# Fitting a helical minibinder to RsfS

How can a small helical protein cover an oily patch without stranding the polar groups around it? On the ribosomal silencing factor RsfS from Synergistales, aromatic and aliphatic side chains lie beside acidic residues and exposed backbone, and our 73-residue binder must accommodate them all. Every structure and verdict here comes from computation, with no affinity measured.

Target: MTKLSIEHRYQKLVEKLLFKSAEEVTLIDLTHLNAEADVFLIATANSDVHMRTLLNVVEETLDAEGTSYVVEGRNSSLWGLIDTGKLVVHIFSKRGRDFYRIESIWGDAPTTVFAD

Starting binder: SRLKKIVEVLEKVVERMKGKSDMSIYLIRRIGKDVKDEELKERLKKIYDFTKENSGEDEVAKKLLELIEEVLQ

Predicted complex (target, then binder):
Amino acid sequence: MTKLSIEHRYQKLVEKLLFKSAEEVTLIDLTHLNAEADVFLIATANSDVHMRTLLNVVEETLDAEGTSYVVEGRNSSLWGLIDTGKLVVHIFSKRGRDFYRIESIWGDAPTTVFAD
Amino acid sequence: SRLKKIVEVLEKVVERMKGKSDMSIYLIRRIGKDVKDEELKERLKKIYDFTKENSGEDEVAKKLLELIEEVLQ
């Protein structure tokens, strides 16, 4: 699967996150790795309320598509995630993103950063 | 290495949340079964001991302890 195909597949979700002012929206293409997921989508929130809003946007999008998912860390002030199996969405506070540096784990994978 | 970075993140999550965060479950599952590095195994054992000592009755922590045991076997 090519980089353009992966980015296009999730472009609407990326646009929804950007519309809600998510920062540092980053797509990591895992399809060339021996990983369970195909894509990580990572975004940064600027407050606890904003973090909840971004999680809700993702959940509403997945619900509308009929996609099953699990939510982890919903009550965390640092890091929450939504896991669909193939797509995993990570929402961090700025502090959580800086502290955990989760994207460095897959630093050898193709990565796209989206800006408005 | 990727495995070493995942263990590092797991250490941070457990230090902060005492093994009670379901993020620990996510991370330990990413480590998988084939840990051969003895230093990483020792770090996982320390996470196990810390979690058991601090949160041994917590349901998420119990699940984490089970999963670490599987990795260390």
């Amino acid at each position: 699967m090519t980089k353009l195909s992966i980015e296009h597949r999730y472009q609407k979700l990326v646009e929804k996150l950007l519309f809600k002012s998510a920062e540092e929206v980053t797509l990591i293409d895992l399809t060339h790795l021996n990983a369970e997921a195909d894509v990580f989508l990572i975004a940064t929130a600027n407050s606890d309320v904003h973090m909840r809003t971004l999680l809700n946007v993702v959940e509403e999008t997945l619900d509308a598509e009929g996609t099953s998912y699990v939510v982890e860390g919903r009550n965390s002030s640092l890091w929450g995630l939504i896991d669909t199996g193939k797509l995993v969405v990570h929402i961090f506070s700025k502090r959580g993103r800086d502290f955990y540096r989760i994207e460095s784990i897959w630093g050898d994978a193709p990565t796209t950063v989206f800006a408005d | 290495s990727r495995l070493k970075k995942i263990v590092e993140v797991l250490e941070k999550v457990v230090e902060r949340m005492k093994g009670k965060s379901d993020m620990s479950i996510y991370l330990i599952r990413r480590i998988g079964k084939d840990v051969k590095d003895e230093e990483l195994k020792e770090r996982l054992k320390k996470i196990y001991d810390f979690t058991k000592e601090n949160s041994g009755e917590d349901e998420v922590a119990k699940k984490l302890l089970e999963l670490i045991e599987e990795v260390l076997q």

Each variant is built on the baseline, the best design so far, and compared with it. Mutations always belong to the binder.

## Y26R

In helix 2, binder Y26 rests against target L81. Can arginine replace the ring?

Prediction: The variant scores below the baseline. Its placement on the target is uncertain, but a flexible, charged chain is probably a poor partner for leucine.

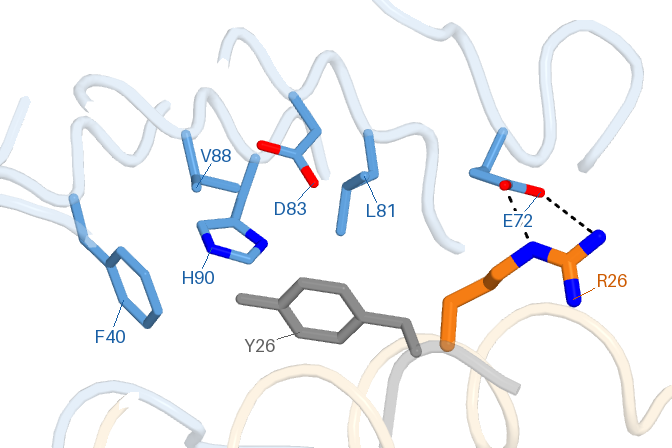
Y26R near target L81, D83 and V88, with the old side chain gray, the new one orange and target residues blue. Only one of the repeated predictions is pictured each time, with dashes for its possible hydrogen bonds; a bond that most other predictions lack is treated as absent in the text.

## L27Q

Binder L27, next along, leans on target W79. What if it becomes polar glutamine?

Prediction: Computed binding goes down, and no reliable binding arrangement emerges. Burying an amide against tryptophan may cost more than it returns.

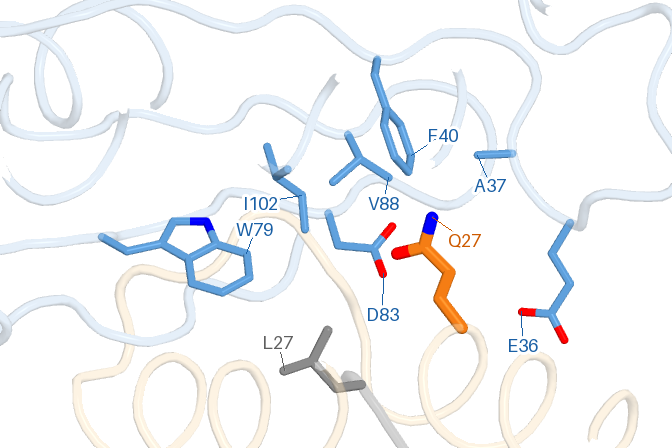
L27Q, overlaid on the earlier design's pose, near target F40, W79 and I102.

## M17E

In helix 1, binder M17 has no lasting hold on the target. Does a negative charge here matter?

Prediction: M17E is expected to help, and it joins the baseline. The glutamate only grazes target L78 and Y100, which hardly explains the gain.

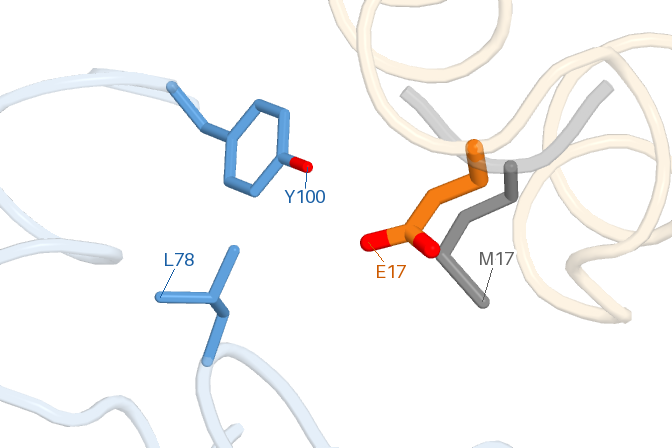
M17E beside target L78 and Y100.

## Y26T

Back at binder Y26, can a small threonine take over the contact with target L81?

Prediction: Computed binding goes down. T26 makes no persistent contact, and binder L27 loses target W79. Threonine seems too short to bridge the gap.

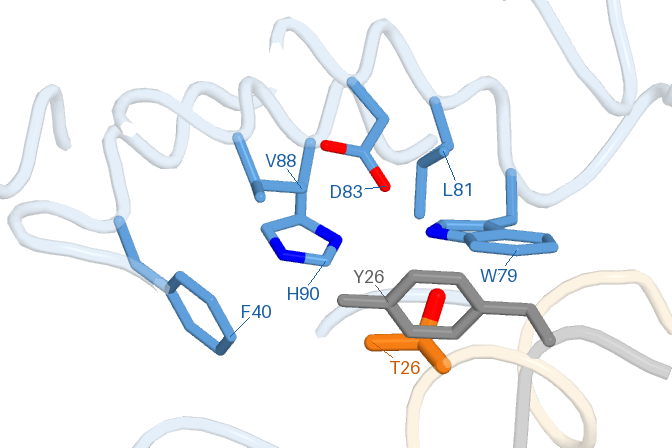
Y26T near target W79, L81 and V88.

## K5Y and L27Q

Binder K5, in helix 1, touches target I105, while L27 touches target W79. What happens with tyrosine and glutamine together?

Prediction: The pair scores far below the baseline, with no dependable placement. L27Q probably contributes, given its earlier result, but K5Y is not tested alone.

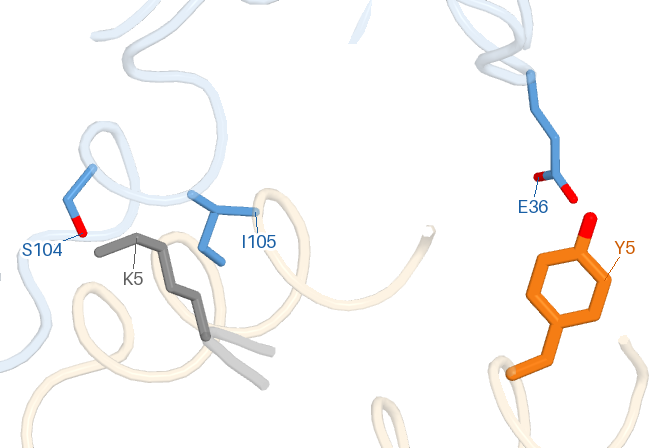
K5Y, overlaid on the earlier design's pose, near target E36, S104 and I105.

## M23I

Binder M23, in helix 2, lies across target E72, G73, W79 and L81. How does a branched isoleucine compare?

Prediction: It scores above the baseline and is kept. I23 retains those neighbors and also meets target G80, as methionine did in the starting model. Its stiffer shape may sit more snugly against this glycine-rich stretch.

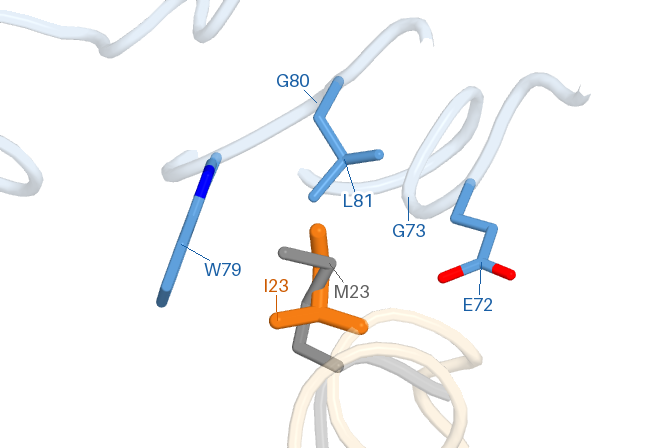
M23I among target E72, G73, W79, G80 and L81.

## R16I

Binder R16, in helix 1, touches target L78 and lies near the positively charged target R95. What does isoleucine do here?

Prediction: Computed binding goes up, so R16I is carried forward. I16 settles against target F99. Both this oily contact and relief from charge repulsion could contribute.

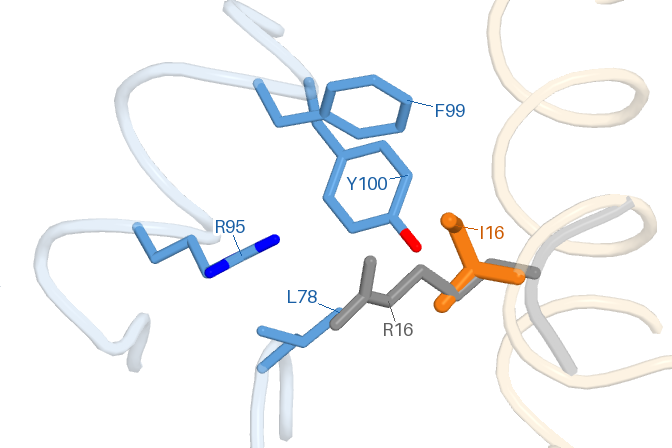
R16I near target L78, R95 and F99.

## V13S

Binder V13, in helix 1, meets target W79 and Y100. What follows from a smaller, polar serine?

Prediction: The variant scores about level, leaving the baseline unchanged. S13 keeps only target Y100, and binder R2 loses its hydrogen bond to the target I105 backbone. New contacts, binder V9 with target Y100 and binder I16 with target L78, may compensate.

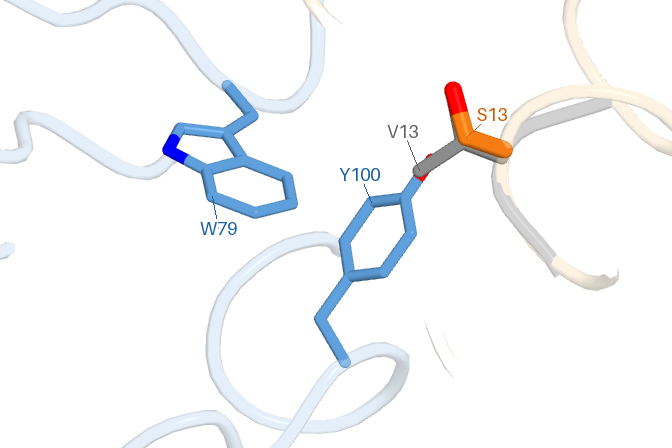
V13S beside target W79 and Y100.

## V13A and I23L

Binder V13 touches target W79 and Y100, and I23 spans target E72, G73 and W79 through L81. How do alanine and leucine fare together?

Prediction: The combination is expected to hurt. A13 keeps only target Y100, while L23 shifts to W79 and Y100. Binder V9 loses target W79, and binder K12 its hydrogen bond to the target F99 backbone. The interface seems to rearrange, though this pair cannot tell us which mutation is responsible.

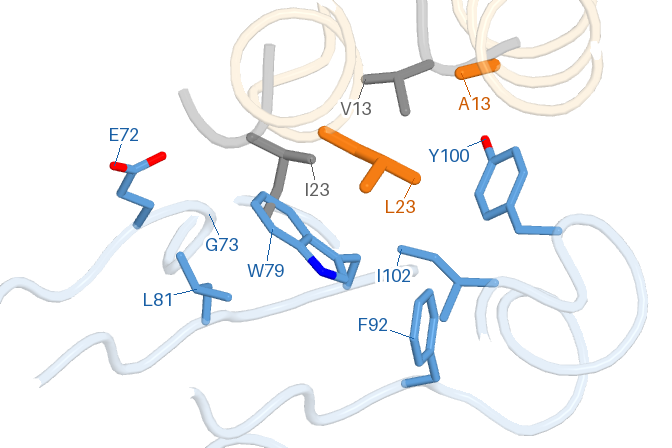
I23L and V13A near target E72, W79 and Y100.

## V9A

Binder V9, in helix 1, sits against target W79 and I102. Is alanine enough?

Prediction: V9A scores below the baseline. A9 merely brushes target Y100, and although binder I16 gains target L78, the missing methyl groups probably leave a gap.

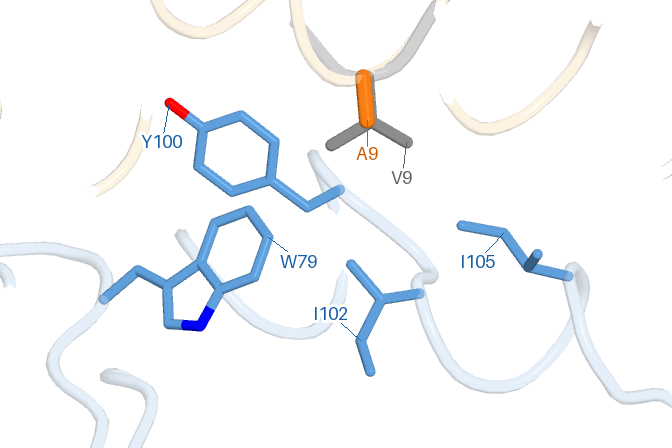
V9A near target W79, Y100 and I102.

## V13S and I16V

Binder V13 contacts target W79 and Y100, and I16 contacts target F99. What if both shrink?

Prediction: Computed binding goes up, and both mutations enter the baseline. S13 touches target Y100, V16 reaches L78 as well as F99, and binder V9 gains Y100. Smaller side chains may let helix 1 nestle closer. Since V13S alone was neutral, I16V appears to matter, but it may need its partner.

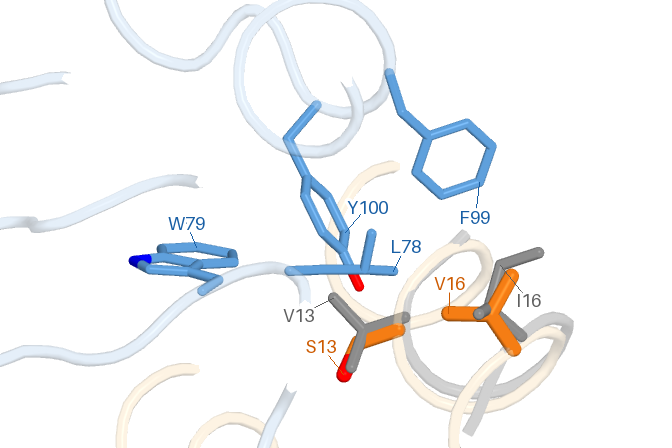
I16V and V13S near target L78, F99 and Y100.

## L10I

Binder L10, in helix 1, makes no regular contact with the target. Does swapping it for its isomer register?

Prediction: Computed binding goes down sharply. I10 also stays clear of the target, while binder V9 gains target I105 and binder Y26 loses target V88. These shifts scarcely account for the drop; perhaps branching near the backbone disturbs the binder's own fold.

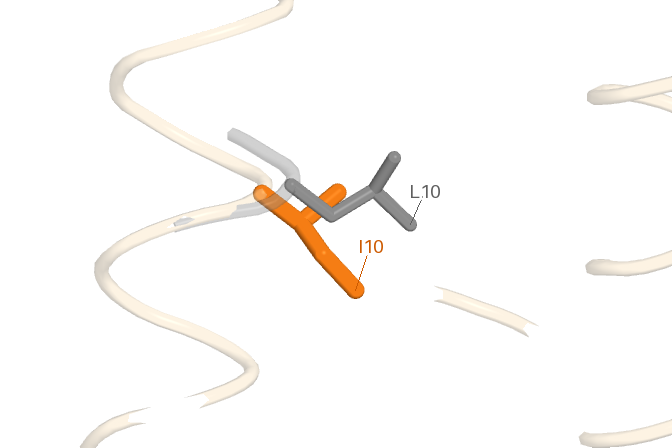
L10I, with no target residue near enough to draw.

## I23L

Binder I23 covers target E72, G73 and W79 through L81. What does leucine do on its own?

Prediction: It scores far below the baseline. L23 holds only target W79 and Y100. Binder V9 loses target W79, V16 loses L78, and E17 loses a hydrogen bond it had formed with target S76. Moving the branch point apparently redirects the side chain and unsettles helix 1.

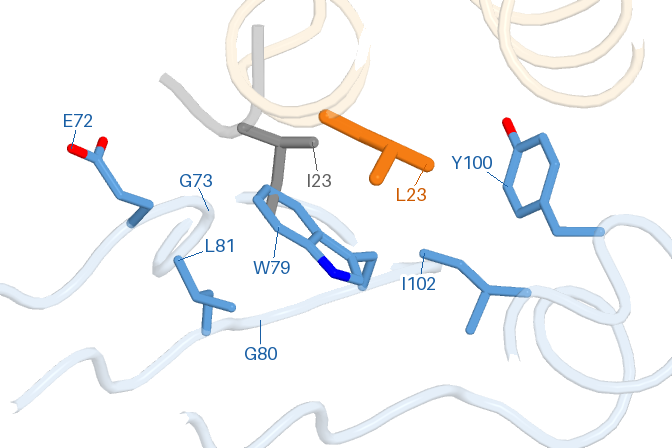
I23L near target G73, W79 and Y100.

## I23F

Could an aromatic ring serve where binder I23 meets target W79 and the stretch around G73?

Prediction: I23F is expected to hurt badly. F23 turns toward target W79, F92, Y100 and I102, and helix 1 loses the same contacts as with leucine. Oily neighbors evidently cannot replace the fit against target E72, G73 and L81 that methionine and isoleucine share.

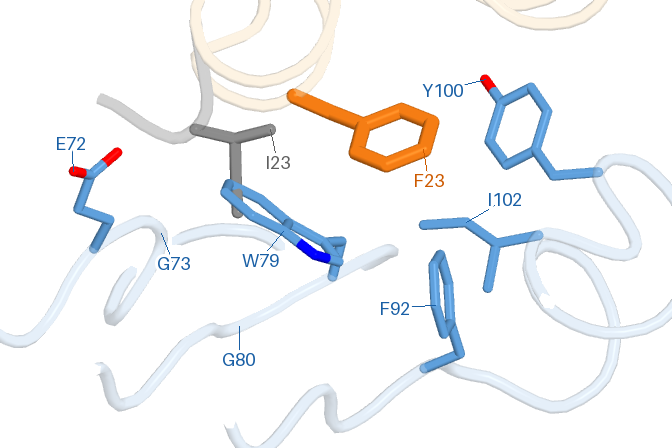
I23F near target W79, F92, Y100 and I102.

## L27A

Binder L27 still leans on target W79. Will a small nonpolar alanine do?

Prediction: The variant scores below the baseline. A27 no longer holds the target. Together with glutamine, this suggests that the position needs both reach and oiliness.

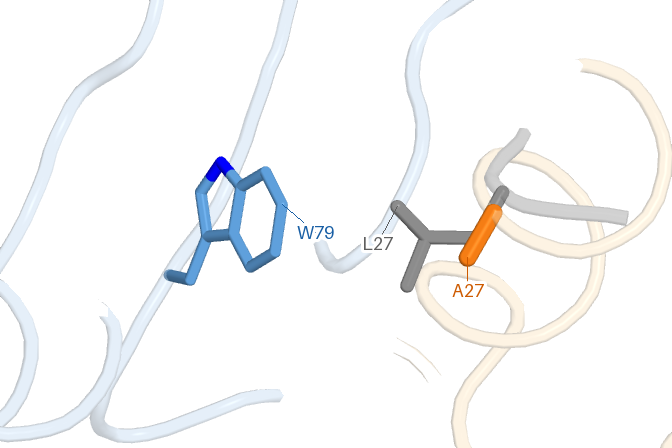
L27A beside target W79.

## K52L and V60I

Binder K52, in helix 3, and V60, in helix 4, make no sustained target contact. Does adding hydrophobicity there count?

Prediction: Computed binding holds roughly steady, and neither mutation is kept. Both new residues remain off the interface, which probably explains the indifference.

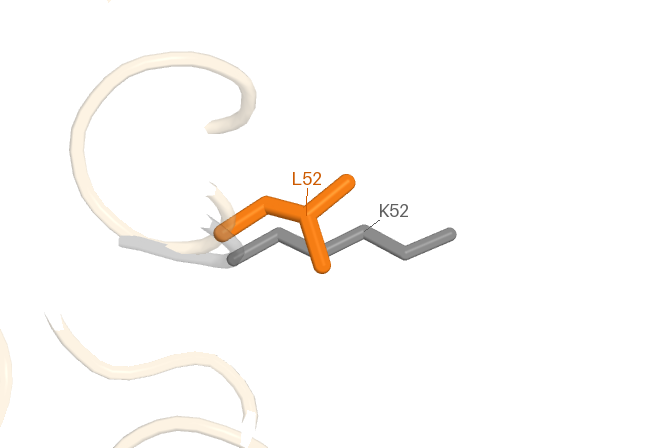
K52L, with no target residue within drawing range.

## R30K

Binder R30, in helix 2, forms a salt bridge with target E36. How does lysine compare?

Prediction: The two score about alike, so arginine stays. K30 preserves the bridge, suggesting that either positive group serves.

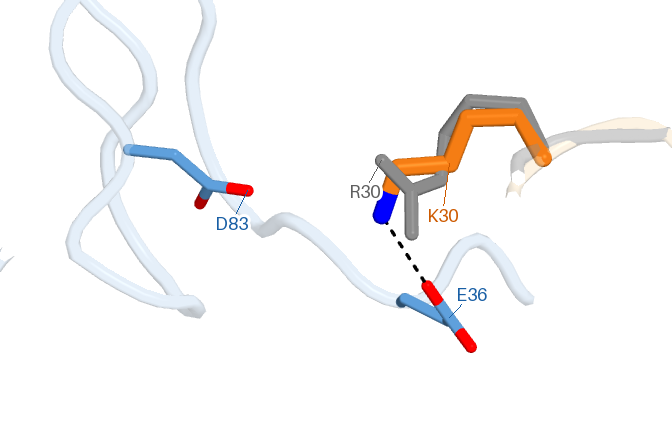
R30K near target E36 and D83.

## What does RsfS want from a binder?

The best design carries V13S, R16V, M17E and M23I. It scores far above the start, with a confidently predicted interface.

Final binder: SRLKKIVEVLEKSVEVEKGKSDISIYLIRRIGKDVKDEELKERLKKIYDFTKENSGEDEVAKKLLELIEEVLQ

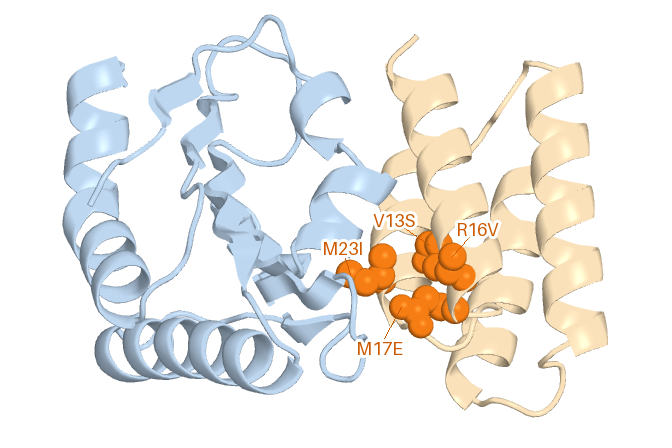
The final complex, with the target pale blue, the binder pale orange and side chains changed from the start as orange spheres.

The predictions favor a closely fitted hydrophobic center around target W79. On the binder, that means valine at 9, leucine at 27, tyrosine at 26 against target L81, V88 and H90, and isoleucine at 23 reaching toward target G73. Beside these, they favor small residues at 13 and 16, as a pair, facing target L78, F99 and Y100.

At the rim, they favor glutamate at binder position 17, near target S76, and accept either arginine or lysine at 30, opposite target E36. Binder R2, K12 and D22 hydrogen-bond to target backbone in the model, though their importance is untested.

They disfavor shrinking binder positions 9, 26 or 27, placing arginine at 16 or 26, and placing glutamine at 27. Above all, they warn against treating oily residues as interchangeable: avoid leucine or phenylalanine at 23, and isoleucine at 10.